# Designing a minibinder for an XRE family regulator

The target is an XRE family transcriptional regulator from Chloroflexota, or possibly one domain of it.

Target sequence: MRARLTERETNDLVFELEERKYGRRFTSMELAQKANVSLDDVNRVENQIPIEDAQVVGRIARALGVRPELLRKIAGCEEMSNDELNQLHACLRQPEGEAAPECAQIGLG

Starting binder, 84 residues: MYTLEELLELFNEVEKKYIEFSRARGEEKRRIAREILRLKDFFYFQAIEAAFETGDPRIYRLYKFMMNGSRYGKRFREEIEDLQ

Here is the predicted structure of the unmutated complex.
Amino acid sequence: MRARLTERETNDLVFELEERKYGRRFTSMELAQKANVSLDDVNRVENQIPIEDAQVVGRIARALGVRPELLRKIAGCEEMSNDELNQLHACLRQPEGEAAPECAQIGLG
Amino acid sequence: MYTLEELLELFNEVEKKYIEFSRARGEEKRRIAREILRLKDFFYFQAIEAAFETGDPRIYRLYKFMMNGSRYGKRFREEIEDLQ
Repeated sequence: MRARLTERETNDLVFELEERKYGRRFTSMELAQKANVSLDDVNRVENQIPIEDAQVVGRIARALGVRPELLRKIAGCEEMSNDELNQLHACLRQPEGEAAPECAQIGLG
Repeated sequence: MYTLEELLELFNEVEKKYIEFSRARGEEKRRIAREILRLKDFFYFQAIEAAFETGDPRIYRLYKFMMNGSRYGKRFREEIEDLQ
């Protein structure tokens, strides 16, 4: 089954990505600073509001360690299959840089 | 009257309190929950006044983000209510 993530699922995944890459959770302002974007841009991700500027999407994706395509799915702007979601959760248990090759294939860097 | 910069700082302080809340236990957790509610009420009051006086859409958007809940507000609202 394919579905868009809920807001809770989106935000839980962003927290997991932050903890995986940086060892802690950020405020929205801290993530914005890390990604070199505005607080408004981060709040849009948190509220599943599409960001049309591809460079902004790319900056947030880089800060979270994902490809832009995966970020759009995480933000609930595109559908994700149950298989994709299950694989993402499995990959997130692995440290950044030590993940299996299939994790890169789904967009986790 | 608060500026956009001061409102952004206050928004960030509320989120920092949510992070502290997530780590706290017992009476400390209840104390932090009350502080979050107090800071949010203060934020709403200041943001509404500033949005009305300036007409700045950025202040209005920030107000809406706090009201709809940041990722922390959405996650912890029920837990904070249960501690009251």

The site spans the target's helical residues from Glu7 to Glu18, a loop from Arg25 to Thr27, and further helical residues from Ser28 to Asn47. The binder meets it with helices 1, 3 and 4.

None of these binders has been made or tested; all structures and binding effects are predictions. Each step applies swaps to the reference, the best binder so far.

## Step 1

Problem: What do F45K and F65Y do together?

Solution: Predicted affinity is higher, and this becomes the reference. In helix 3, Phe65 lies against target Asp40 and Asn43. Tyr65 instead contacts Leu39, Asn43 and Glu46, adding hydrogen bonds to Ser28 and Glu46. Position 45, in helix 2, has no lasting target contact either way, so the new hydroxyl is the likelier cause.

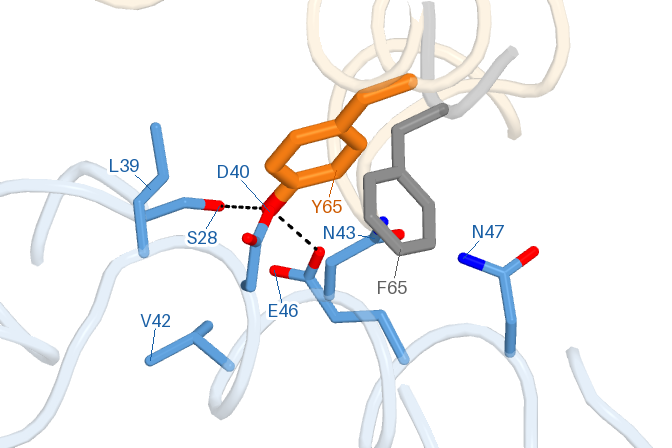
F65Y near target Ser28, Asn43 and Glu46, with the old side chain gray, the new one orange and target residues blue. In every panel, a dashed line is a polar contact in that particular model; the discussion ignores those that don't recur across predictions.

## Step 2

Problem: How does the binder fare with E15R and E78Y?

Solution: It ranks far worse. In the reference, Glu15 in helix 1 hydrogen-bonds to target Ser28, and Glu78 in helix 4 pairs with target Arg8. Both acids are gone, and the variant cannot be placed reliably, leaving the blame unassigned.

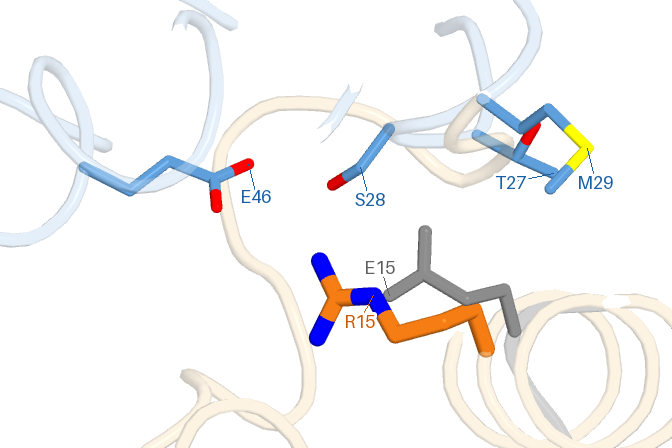
E15R overlaid on the reference pose, near target Thr27 and Ser28.

## Step 3

Problem: What about E15A alone?

Solution: Computed binding goes down sharply, and no dependable pose emerges. Glu15 rests on target Thr27 and hydrogen-bonds to both the backbone and side chain of Ser28. Alanine's methyl cannot make those bonds, suggesting that they anchor helix 1.

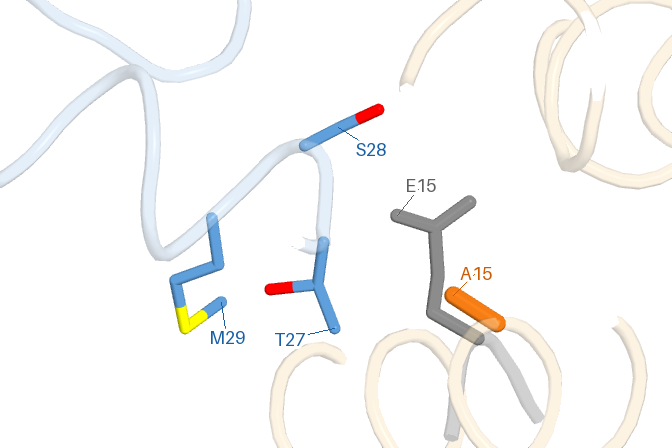
E15A overlaid on the reference pose, near target Thr27 and Ser28.

## Step 4

Problem: What follows from R61Y with S70N?

Solution: Predicted affinity is about the same, so the reference stays. Helix 3 loses the salt bridge from Arg61 to target Asp40. Loop residue 70, which only grazes the target as serine, now hydrogen-bonds to target Ser28, while binder Tyr65 and Arg71 stop doing so. Gains and losses may cancel.

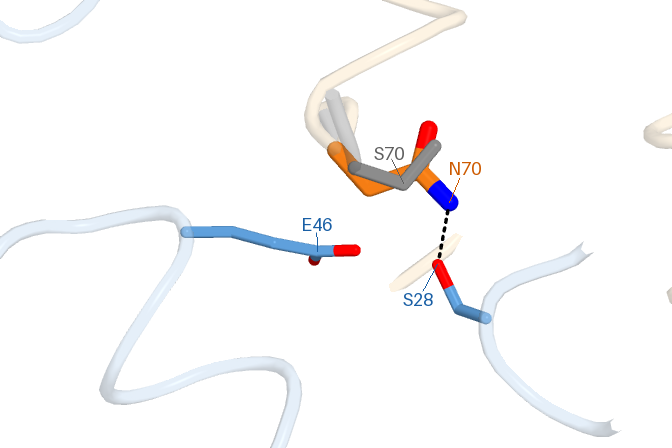
S70N beside target Ser28 and Glu46.

## Step 5

Problem: How does R71M affect the binder?

Solution: It is predicted to diminish binding greatly. Arg71, in helix 4, forms salt bridges with target Glu18 and Glu46 and hydrogen bonds with Ser28 and the Phe26 backbone. Methionine still touches target Asn11, Phe15 and Glu46 but makes none of those bonds, so a long neutral chain appears insufficient.

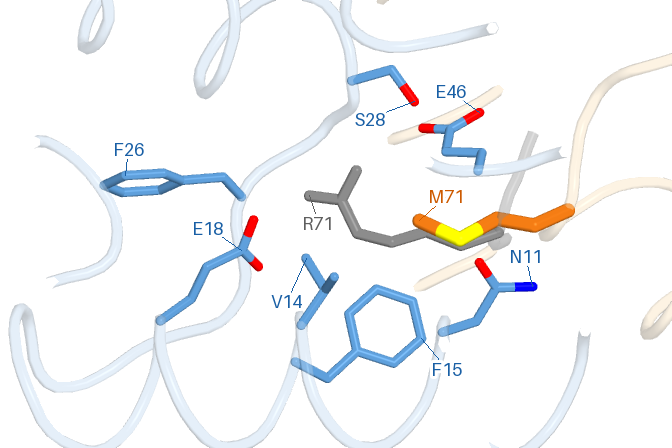
R71M among target Phe15, Glu18, Phe26 and Glu46.

## Step 6

Problem: What happens with K16Q and Y65S?

Solution: Predicted affinity is much lower. Position 16, in helix 1, only skims the target before and after. Ser65 hydrogen-bonds to target Asn43 but gives up tyrosine's packing and its bonds to Ser28 and Glu46, probably because it is too short. Binder Arg61 also loses its salt bridge.

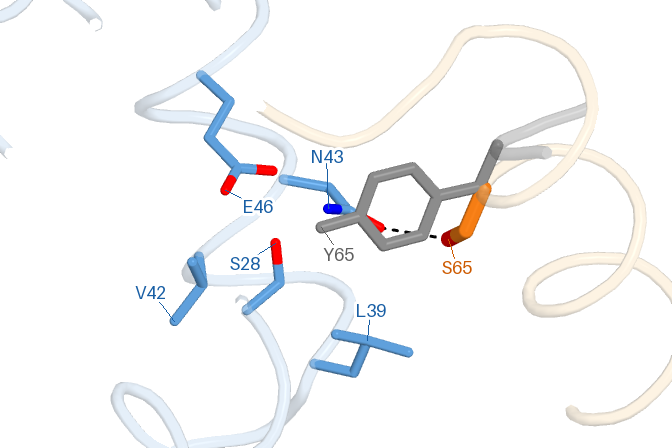
Y65S near target Ser28, Leu39, Asn43 and Glu46.

## Step 7

Problem: What is the effect of Y72E?

Solution: This swap is expected to hurt badly. Tyr72, in helix 4, covers target Phe15 and the Arg25 to Thr27 loop, hydrogen-bonding to the Phe26 backbone. Glutamate gains a salt bridge with Arg25 but loses that hydrogen bond and keeps only the Phe15 packing. A negative charge may be poorly suited to this partly aromatic patch.

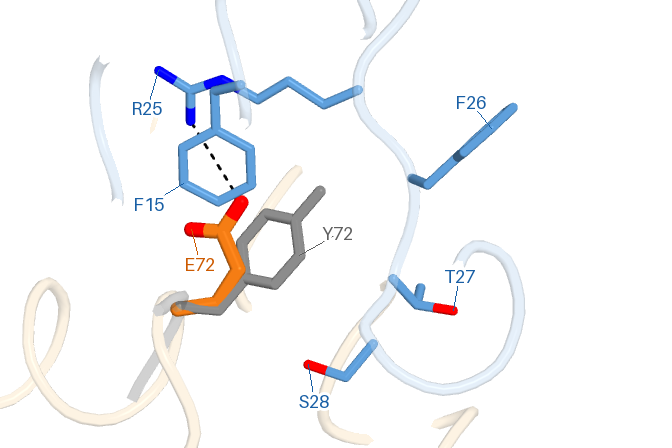
Y72E beside target Phe15, Arg25 and Phe26.

## Step 8

Problem: How do E15L and I19Q fare?

Solution: The pair ranks far worse, and its placement is uncertain. Ile19, in helix 1, only brushes target Thr27 in the reference. Leucine cannot replace the bonds from Glu15 to target Ser28, which fits step 3, though Gln19 may contribute.

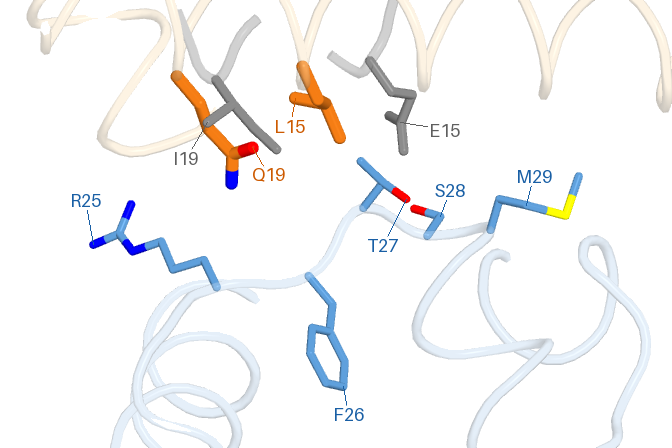
E15L and I19Q near target Arg25, Thr27 and Ser28.

## Step 9

Problem: What comes of L62Y with Y65F?

Solution: Computed binding goes down. In helix 3, Tyr62 leans more fully on target Leu39 than leucine does. Phe65 retains the ring's packing but lacks the hydrogen bonds to target Ser28 and Glu46. Together with step 1, this points to the hydroxyl, although neither step isolates it.

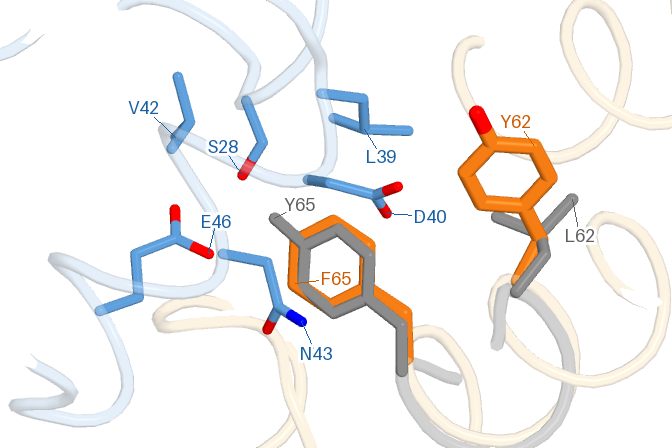
Y65F and L62Y near target Ser28, Leu39 and Glu46.

## Step 10

Problem: Where do L8F and Y65A leave the binder?

Solution: Predicted affinity is far lower, with no trustworthy pose. Leu8, in helix 1, sits against target Met29 in the reference. Phenylalanine may crowd that spot, while Ala65 lacks both ring and hydroxyl. Either swap could be responsible.

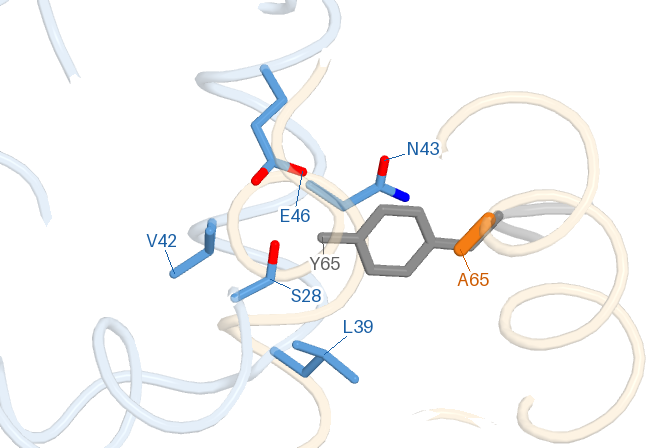
Y65A overlaid on the reference pose, near target Leu39, Asn43 and Glu46.

## Step 11

Problem: What do K40R and Y72Q bring?

Solution: They are predicted to boost binding, and both enter the reference. Position 40, in helix 2, makes no persistent target contact before or after. Gln72 packs less than tyrosine but keeps the target Phe15 contact and Phe26 backbone bond, adding a bond to Ser28. Binder Ile19 also settles against target Arg25 and Thr27. Unlike glutamate, the neutral amide can donate hydrogen bonds, which may explain the gain, though K40R is not tested separately.

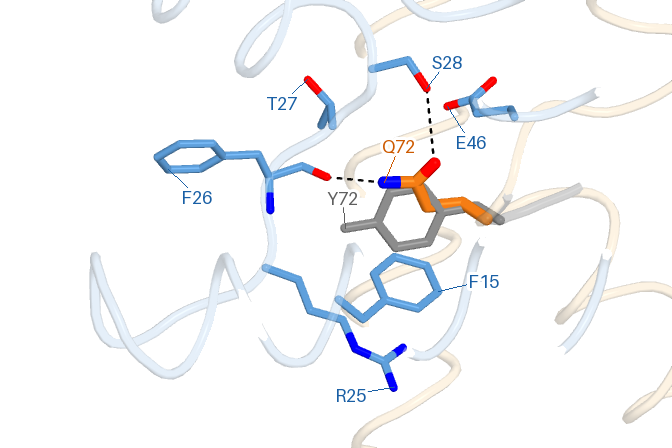
Y72Q beside target Phe15, Phe26 and Ser28.

## Step 12

Problem: How does R71K compare?

Solution: It ranks worse. Lysine preserves the packing, both salt bridges and the bond to the target's Phe26 backbone. It loses the bond to target Ser28, while its own backbone gains one to Glu46. Arginine's broader guanidinium group probably serves these multiple partners better.

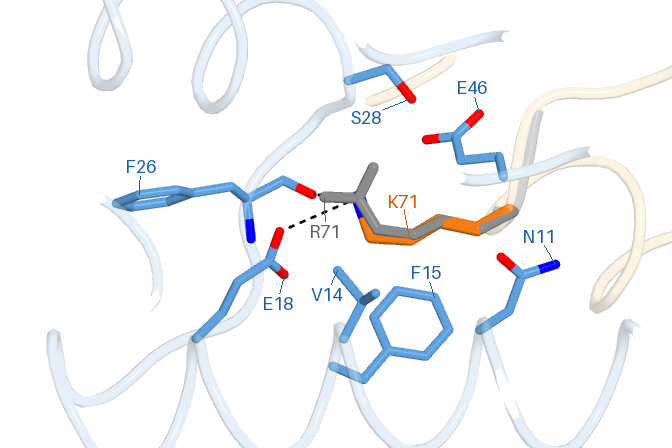
R71K among target Glu18, Phe26, Ser28 and Glu46.

## Step 13

Problem: What results from N12D and E15F?

Solution: Computed binding goes down steeply. In helix 1, Asp12 keeps asparagine's contact with target Met29 but loses its packing and hydrogen bond at Thr27. Phe15 lies against target Thr27 and Ser28 without glutamate's hydrogen bonds. Both losses plausibly matter.

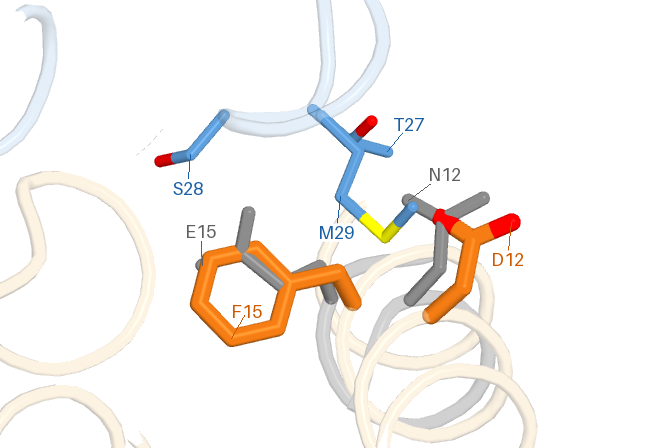
E15F and N12D near target Thr27, Ser28 and Met29.

## Step 14

Problem: What does Q72H do?

Solution: It is expected to help, and His72 joins the reference. Histidine keeps the target Phe15 contact and Phe26 backbone bond, trading the Ser28 bond for packing against Thr27. A compact ring that can also donate a hydrogen bond seems to suit this spot.

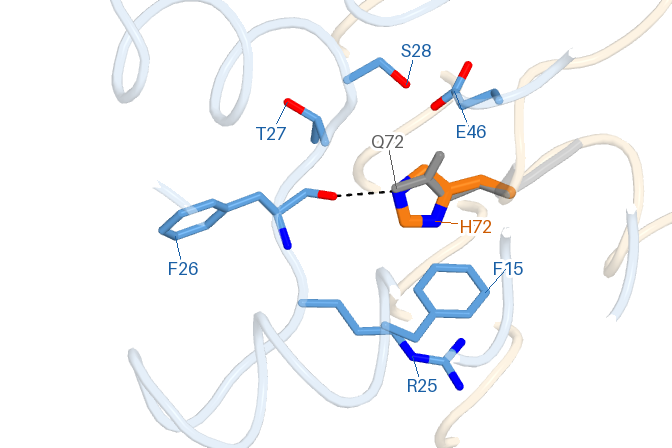
Q72H beside target Phe15, Phe26 and Thr27.

## Step 15

Problem: What happens with E15T and R71S?

Solution: Predicted affinity is far lower, and the binding arrangement is unresolved. Both replacements are polar, but probably too short to stand in for Glu15 at target Ser28 or Arg71 at target Glu18 and Glu46. Their separate effects are unknown.

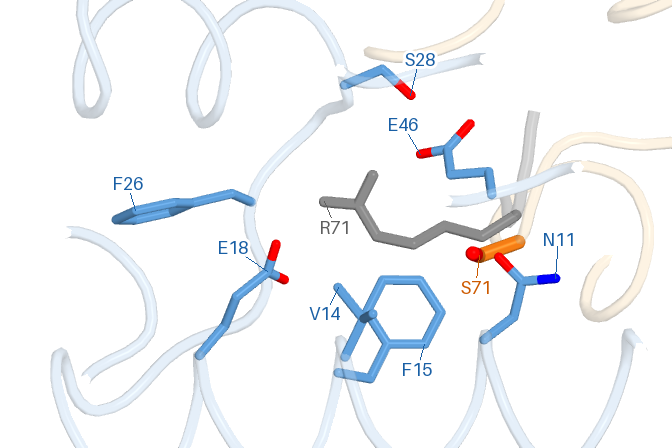
R71S near target Glu18, Phe26 and Glu46.

## Step 16

Problem: How do R61Y and H72L fare?

Solution: Computed binding is essentially unchanged, and the reference stands. Tyr61 replaces the salt bridge to target Asp40 with packing there and hydrogen bonds to Asp40 and Asn43. Leu72 retains only the target Phe15 contact. The swaps may offset each other, but the Phe26 backbone bond from position 72 appears dispensable here.

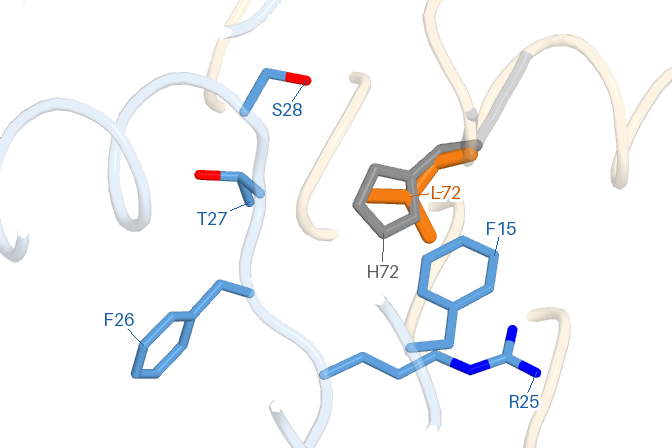
H72L beside target Phe15, Phe26 and Thr27.

## Step 17

Problem: What is the outcome of N12R with H72F?

Solution: The variant ranks far worse. Arg12 keeps its contact with target Met29 but loses Thr27. Phe72 touches target Phe15 and Arg25, giving up Thr27 and the Phe26 backbone bond. Since step 16 tolerates losing those contacts, N12R or phenylalanine's bulk may be the larger problem.

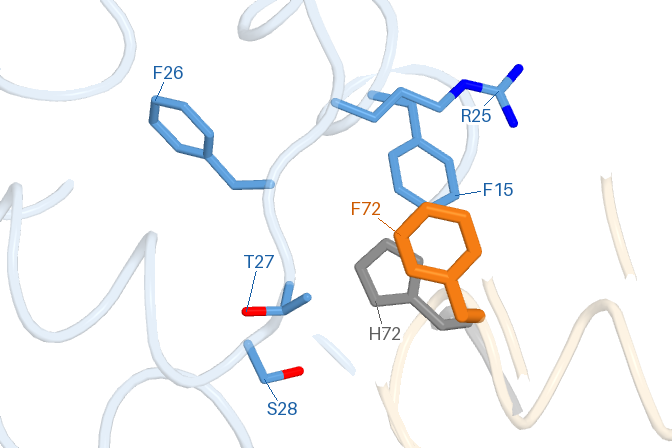
H72F beside target Phe15, Arg25 and Phe26.

## What this target wants

The best design comes from step 14. It carries K40R, F45K, F65Y and Y72H, ranks far better than the start, and has a confidently predicted interface.

Final sequence: MYTLEELLELFNEVEKKYIEFSRARGEEKRRIAREILRLRDFFYKQAIEAAFETGDPRIYRLYKYMMNGSRHGKRFREEIEDLQ

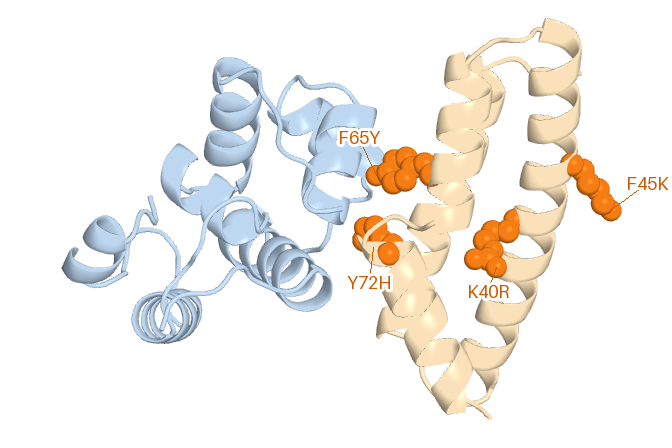
The final complex, with the target pale blue, the binder pale orange and side chains that differ from the start as orange spheres.

The predictions favor a hydrogen-bond network around target Phe26, Thr27 and Ser28. Single swaps support binder Glu15 for bonding to Ser28, Arg71 for bridging Glu18 and Glu46, and histidine at 72 for contacting Phe15 and the loop. Paired swaps suggest keeping Tyr65, with its ring and hydroxyl, and Asn12, with its bond to target Thr27.

Around this core, binder Leu8, Phe11 and Ile19 supply nonpolar packing, while Arg61, Lys74, Arg75 and Glu78 form salt bridges. Position 61 appears to accept tyrosine too.

The predictions argue against replacing Glu15, shortening or neutralizing Arg71, shrinking Tyr65, or putting glutamate at 72.